The target is apoptosis inhibitor 5 from Boreoeutheria, possibly a single domain of the protein.

Target sequence: MPTVEELYRNYGILADATEQVGQHKDAYQVILDGVKGGTKEKRLAAQFIPKFFKHFPELADSAINAQLDLCEDEDVSVSL

Starting nanobody: QVQLQESGGGLVQAGGSLRLSCAASGTISDLSAMGWYRQAPGKEREFVATISEEGFTKYADSVKGRFTISRDNAKNTVYLQMNSLKPEDTAVYYCAVAEGFYEPPAYWGQGTQVTVSS

Computed backbone of the complex, before any changes:
Amino acid sequence: MPTVEELYRNYGILADATEQVGQHKDAYQVILDGVKGGTKEKRLAAQFIPKFFKHFPELADSAINAQLDLCEDEDVSVSL
Amino acid sequence: QVQLQESGGGLVQAGGSLRLSCAASGTISDLSAMGWYRQAPGKEREFVATISEEGFTKYADSVKGRFTISRDNAKNTVYLQMNSLKPEDTAVYYCAVAEGFYEPPAYWGQGTQVTVSS
């Protein structure tokens, strides 16, 4: 289960990659795993998952399922 | 609507230190990031440092090891401790708030002048 720090670090890898974002599938997977974390991790995952979604077609189903889980989550849906 | 008020700027000799403060009024989201940018005469505004609500930080390479950003969430206040100041640090320093750590700033302060004499 990734921590807040790990989510920020891995999101930063993607943000710094520019044209090579798609080469960092492992970083995006860490972000997806944030949906299994606590309230803070889920809120960060909700923000981070859509940002780079288009760069990872091989993870699209996983990302969609993660977003659906966050939409049903009491912690995240209440904050909306 | 967020209003930002910077303080702590001034004139200092090279090698010296200053501490900037910026208090935010109004409503800030849970995921907000507070940060500092600076603009020297004739240059574009550049990133200096940012800090998340959780305390995660990022610094420009030019200030790493010399500047430290911190925040007091209870006071909605961000600080920039600037040590080992160089003439190249001379600029107007702007407080900024973004609605996410990697999002562009949504709100800006008026700026505070920092002048480092050689």
């Amino acid at each position: 289960m990734p921590t807040v720090e790990e989510l920020y670090r891995n999101y930063g890898i993607l943000a710094d990659a520019t044209e090579q974002v798609g080469q960092h599938k492992d970083a995006y997977q860490v972000i997806l795993d944030g949906v299994k974390g606590g309230t803070k991790e889920k809120r960060l995952a909700a923000q981070f998952i859509p940002k780079f979604f288009k760069h990872f077609p091989e993870l699209a189903d996983s990302a969609i399922n993660a977003q659906l889980d966050l939409c049903e989550d009491e912690d995240v849906s209440v904050s909306l | 609507q967020v209003q930002l008020q910077e303080s702590g700027g001034g004139l200092v000799q090279a090698g010296g230190s200053l501490r900037l403060s910026c208090a935010a009024s109004g409503t800030i989201s849970d995921l907000s990031a507070m940060g500092w940018y600076r603009q020297a005469p004739g240059k574009e505004r550049e990133f200096v440092a940012t800090i998340s609500e959780e305390g995660f930080t990022k610094y420009a390479d030019s200030v790493k090891g010399r500047f430290t950003i911190s925040r007091d969430n209870a006071k909605n206040t961000v600080y920039l401790q600037m040590n080992s100041l160089k003439p190249e640090d001379t600029a107007v320093y702007y407080c900024a708030v973004a609605e996410g750590f990697y999002e562009p700033p949504a709100y800006w302060g008026q700026g505070t002048q920092v002048t480092v004499s050689s």

Residues are numbered sequentially along each chain, not by an antibody scheme. All structures and outcomes here are computed, and none has been measured.

The nanobody starts with all three binding loops on the target. In CDR1, D30 forms a salt bridge with target R43, and L31 rests against R43 and Q47. In CDR2, S52, E54 and F56 gather around target V4, E5 and Y8, while K58 pairs with target D16. In CDR3, F101 touches target Y8, and Y102 hydrogen-bonds to its backbone while lying against Y11 and G12.

Each variant makes swaps in the best nanobody so far, the parent, and is compared with it.

## Acids at 31 and 101

What follows from L to D at position 31 and F to D at position 101? The variant ranks worse, with no reliable pose. Charged groups probably substitute poorly for the hydrophobic surfaces that met target R43, Q47 and Y8.

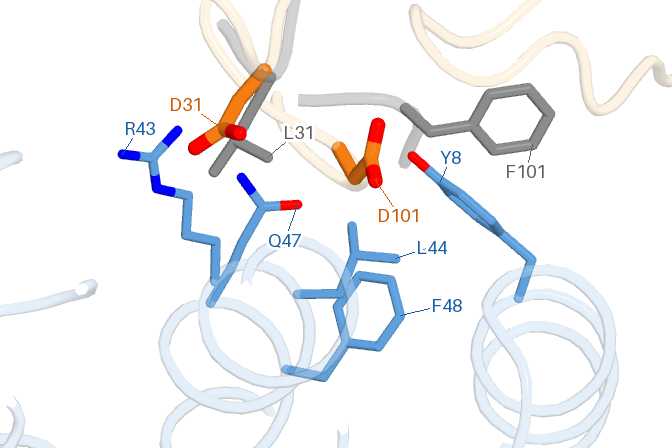
L to D at 31 and F to D at 101 near target Y8, R43 and Q47, with old side chains gray, new ones orange and target residues blue. The close-ups each come from a single predicted structure, whose polar contacts are dashed; the text follows the consensus of the predictions, so the two can differ.

## Positions 56 and 102

How do F to R at position 56 and Y to S at position 102 fare? The calculation strongly disfavors them. Rings that covered target E5, Y8, Y11 and G12 are gone, and no convincing placement emerges.

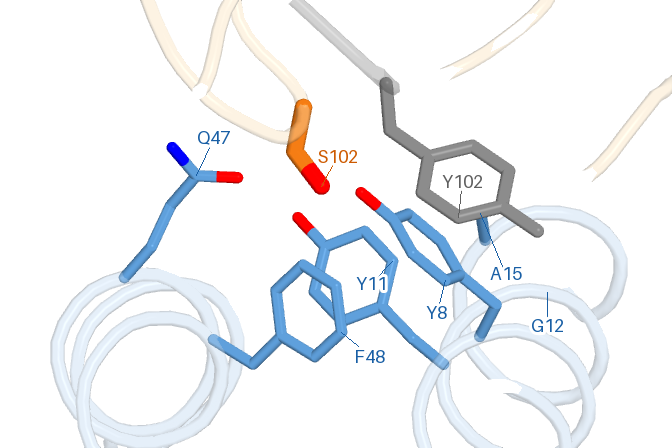
Y to S at 102, with target Y8, Y11 and G12.

## Positions 30 and 56

What about D to S at position 30 and F to L at position 56? This variant ranks better and becomes the parent. The pose shifts: S30 hydrogen-bonds to target Q47 in place of the R43 salt bridge, and L56 touches only E5. Binder L31 trades R43 for F48, E54 gains contacts with Y8 and K40, and Y102 moves to hydrogen-bond with E5 and R9. The gain may come from this resettling as a whole.

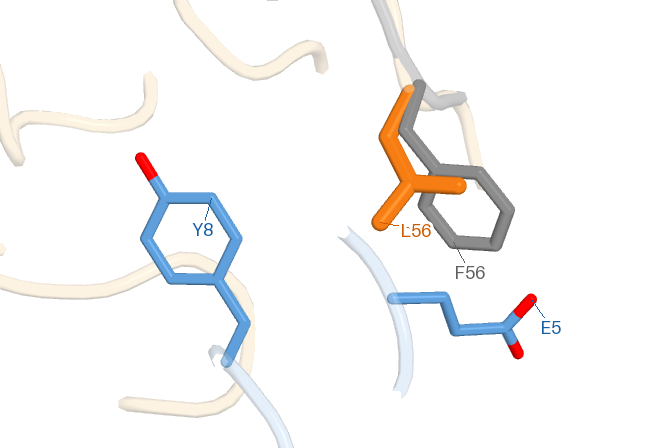
F to L at 56, with target E5 and Y8.

## Positions 30 and 52

Does the interface accept S to Y at position 30 and S to P at position 52? The pair is computed to be very unfavorable, leaving the pose uncertain. Tyrosine may crowd target Q47, or proline may distort the loop beside Y8.

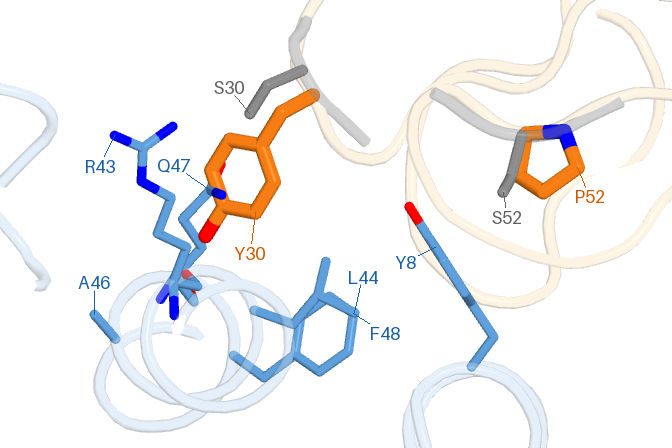
S to Y at 30 and S to P at 52, with target Y8 and Q47.

## Positions 31 and 102

What comes of L to T at position 31 and Y to F at position 102? The variant ranks far worse and cannot be placed confidently. Threonine offers target F48 less hydrophobic surface, and phenylalanine lacks the hydroxyl for bonding to E5 and R9. Either could matter.

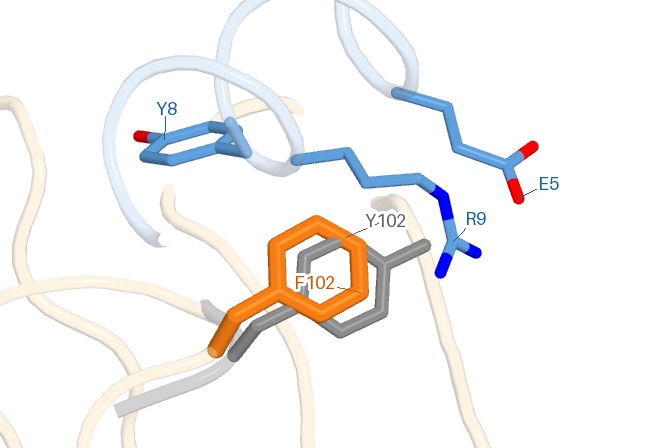
Y to F at 102, with target E5, Y8 and R9.

## Neighbors in CDR3

How do G to R at position 100 and F to Y at position 101 compare? They underperform badly in silico, without a dependable pose. Binder G100 only grazed target Y8 and Y11, but arginine may not fit there, and the new hydroxyl may also interfere.

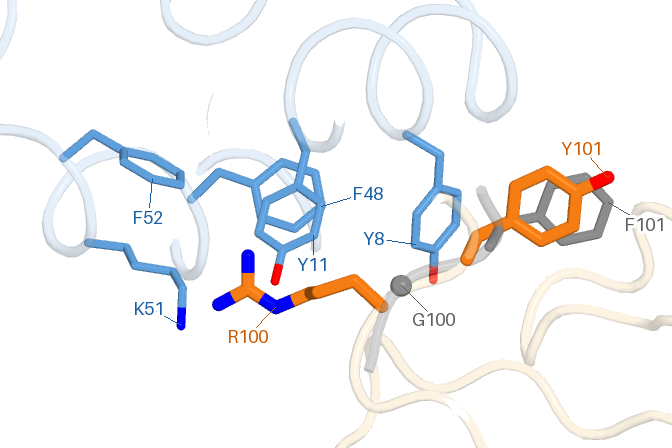
G to R at 100 and F to Y at 101, with target Y8, Y11 and F48.

## Positions 31 and 103

What happens with L to M at position 31 and E to R at position 103? The swaps are expected to enhance affinity, and both carry forward. M31 leaves target Q47, keeps F48 and reaches Y11 and K51. Where E103 put a negative charge near target D16, R103 forms a salt bridge and also lies against Y11 and A15. Together these apparently outweigh the loss of binder E54's backbone bond to K40.

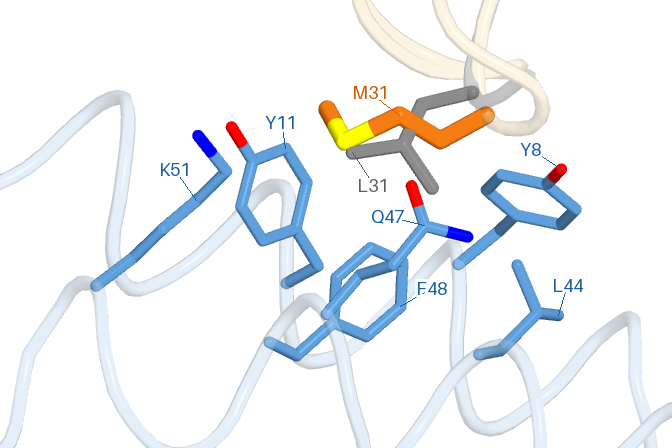
L to M at 31, with target Y11, Q47, F48 and K51.

## Positions 100 and 102

Where do G to N at position 100 and Y to K at position 102 lead? They are strongly disfavored by the calculation, and no clear pose forms. Lysine removes the ring against target Y8 and may repel R9, while asparagine could restrict a loop that glycine left flexible.

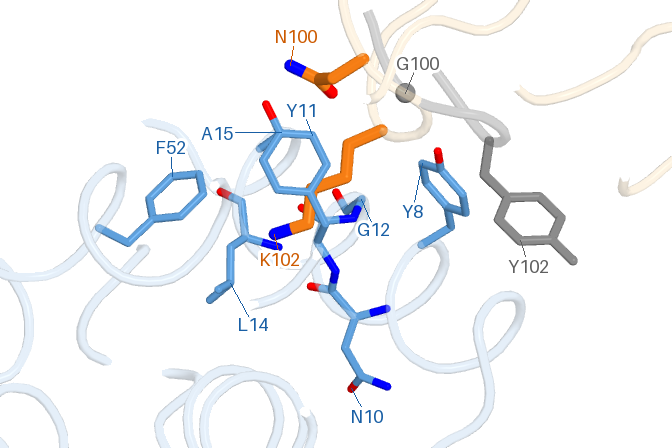
G to N at 100 and Y to K at 102, with target Y8, Y11 and G12.

## Two serines

What is the effect of S to V at position 30 and S to W at position 52? The variant ranks far worse, its placement unresolved. Valine cannot keep the side-chain hydrogen bond to target Q47, and tryptophan may be too large beside Y8.

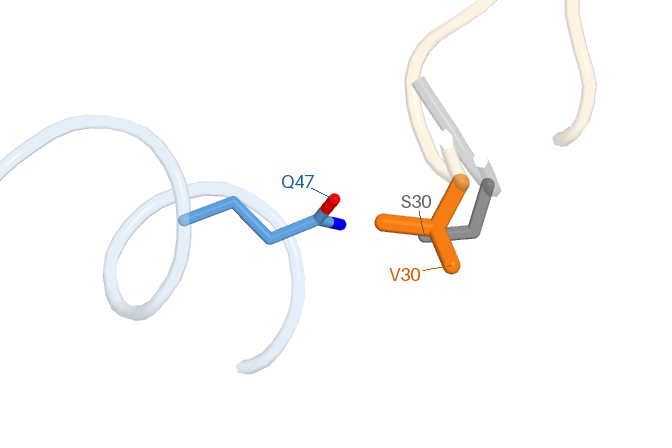
S to V at 30, with target Q47.

## Positions 29 and 99

Do S to N at position 29 and E to K at position 99 matter? They are expected to reduce affinity sharply. N29 loses a faint touch on target Q47, K99 brushes Y11 as E99 did, and binder M31 slips off Y11. These small changes do not explain so large a drop.

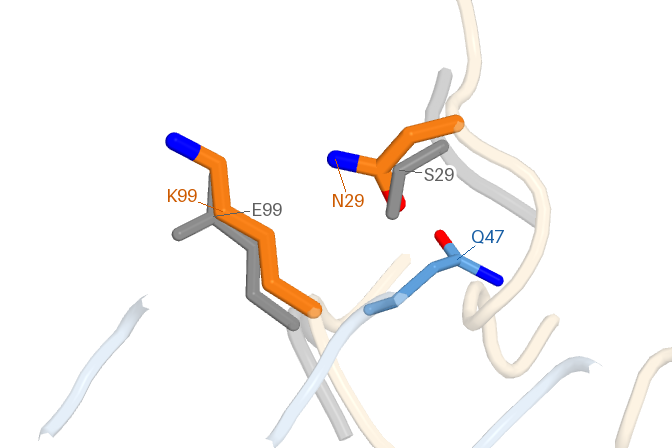
S to N at 29 and E to K at 99, with target Q47.

## Two charge reversals

What results from E to R at position 53 and R to E at position 103? The combination is computed to be highly unfavorable and yields no trustworthy pose. Binder E53 had no stable contact, but E103 would again face target D16 with a like charge.

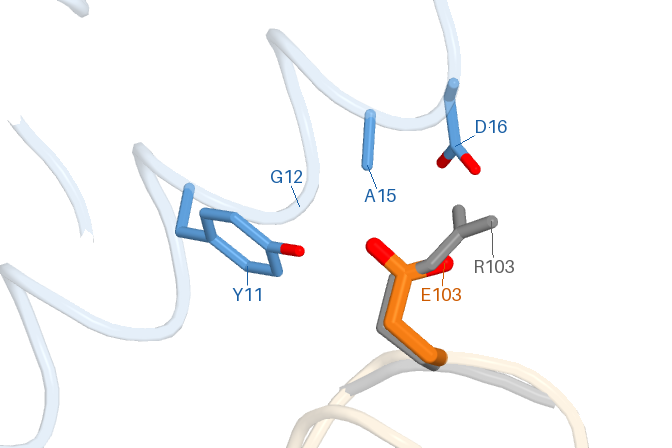
R to E at 103, with target Y11, A15 and D16.

## Positions 30 and 103

And S to Y at position 30 with R to E at position 103? This variant also ranks far worse, with its pose in doubt. Both the serine's bond to target Q47 and the salt bridge to D16 are given up. Each swap has appeared before, but never alone.

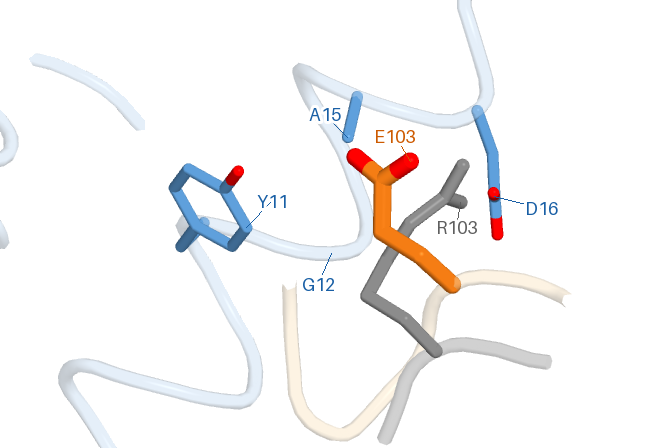
R to E at 103, with target G12, A15 and D16.

## Positions 31 and 52

How does the nanobody respond to M to F at position 31 and S to T at position 52? It outperforms the parent in silico and replaces it. F31 keeps target Y11, F48 and K51 and adds Y8 and Q47, suggesting that a flat ring suits this aromatic patch. T52 meets Y8 as serine did. Binder E54 regains its bond to K40, while R103 leaves Y11.

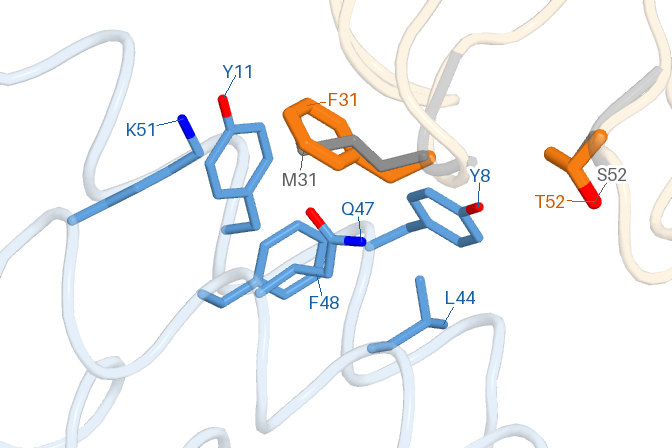
M to F at 31 and S to T at 52, with target Y8, Y11, Q47, F48 and K51.

## Positions 30 and 102

What do S to A at position 30 and Y to E at position 102 bring? The calculation disfavors them. A30 still touches target Q47 but loses the hydrogen bond. E102 holds no lasting contact where tyrosine engaged E5, Y8 and R9, perhaps because it lacks the ring and shares E5's charge.

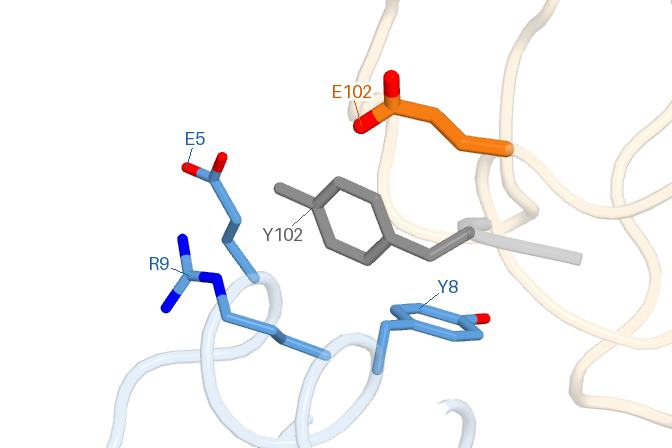
Y to E at 102, with target E5, Y8 and R9.

## Two aromatic swaps

How do F to Y at position 31 and Y to W at position 102 perform? The variant ranks worse. Y31 preserves the ring's contacts and adds a hydrogen bond to target K51, and binder E99 and R103 gain contacts with Y11. W102, however, only skims E5, so losing tyrosine's interactions is the likelier cost.

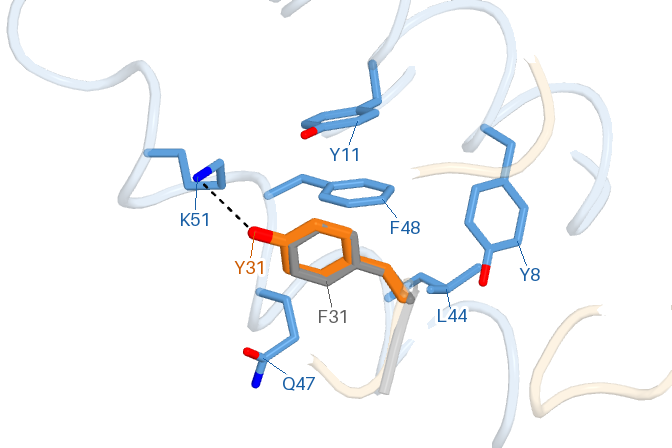
F to Y at 31, with target Y8, Y11, F48 and K51.

## Positions 30 and 101

What about S to L at position 30 and F to S at position 101? They are expected to reduce affinity greatly. L30 makes only glancing contact with target Y8 and Q47, losing the hydrogen bond. S101 still touches Y8, though presumably over less surface than a ring.

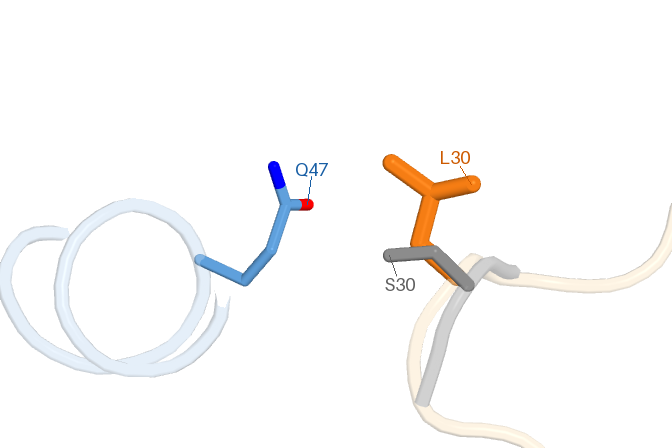
S to L at 30, with target Q47.

## Two leucines

What follows from F to L at position 31 and F to L at position 101? The variant underperforms by a wide margin in silico. L31 retains target Q47 and F48 but loses Y8, Y11 and K51, while L101 stays on Y8. A new salt bridge from binder K58 to target E5 apparently cannot compensate.

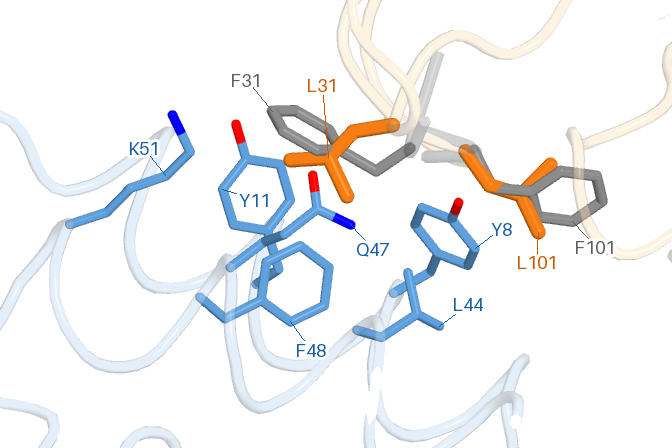
F to L at 31 and 101, with target Y8, Y11, Q47, F48 and K51.

## Positions 101 and 103

How do F to L at position 101 and R to K at position 103 turn out? They are computed to be strongly unfavorable. The pose shifts, yet L101 still meets target Y8, and K103 keeps A15 and the D16 salt bridge. The contacts leave the decline unexplained.

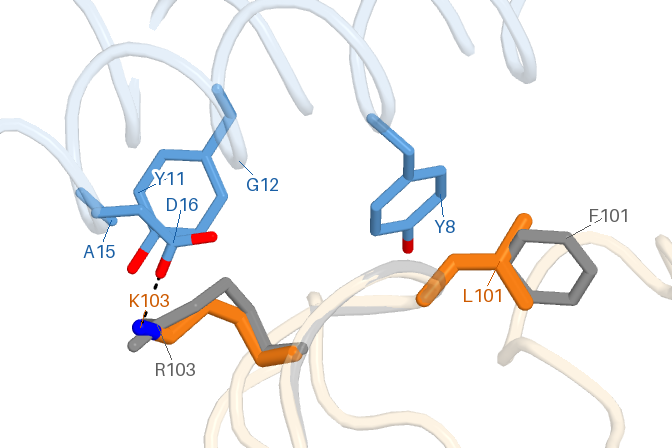
F to L at 101 and R to K at 103, with target Y8, A15 and D16.

## What the target wants

The best design carries S30, F31, T52, L56 and R103. It ranks far better than the start, and its interface is predicted with confidence.

Final nanobody: QVQLQESGGGLVQAGGSLRLSCAASGTISSFSAMGWYRQAPGKEREFVATITEEGLTKYADSVKGRFTISRDNAKNTVYLQMNSLKPEDTAVYYCAVAEGFYRPPAYWGQGTQVTVSS

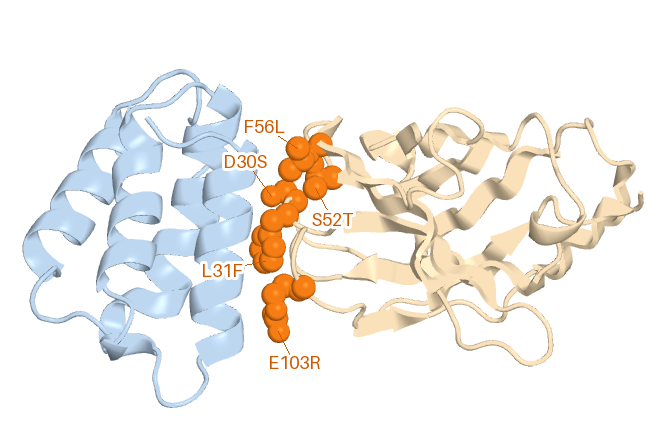
The final complex, with the target pale blue, the nanobody pale orange and side chains changed from the start as orange spheres.

Because the swaps came in pairs, single-position preferences are inferences. The predictions favor surrounding target Y8 with binder F31, T52, E54, F101 and Y102. Position 31 does best with a ring spanning target Y8, Y11, Q47, F48 and K51. Position 102 suits tyrosine, which both packs and hydrogen-bonds at E5 and R9, and position 103 suits arginine opposite D16. Small hydroxyl-bearing side chains fit at 30, beside Q47, and at 52. Binder L56 covers E5, while E54 lies against V4 and L44 and bonds to Y8 and K40.

The predictions argue against an acid facing D16, bulk at 30 or 52, small polar residues at 31, and replacing G100, F101 or Y102.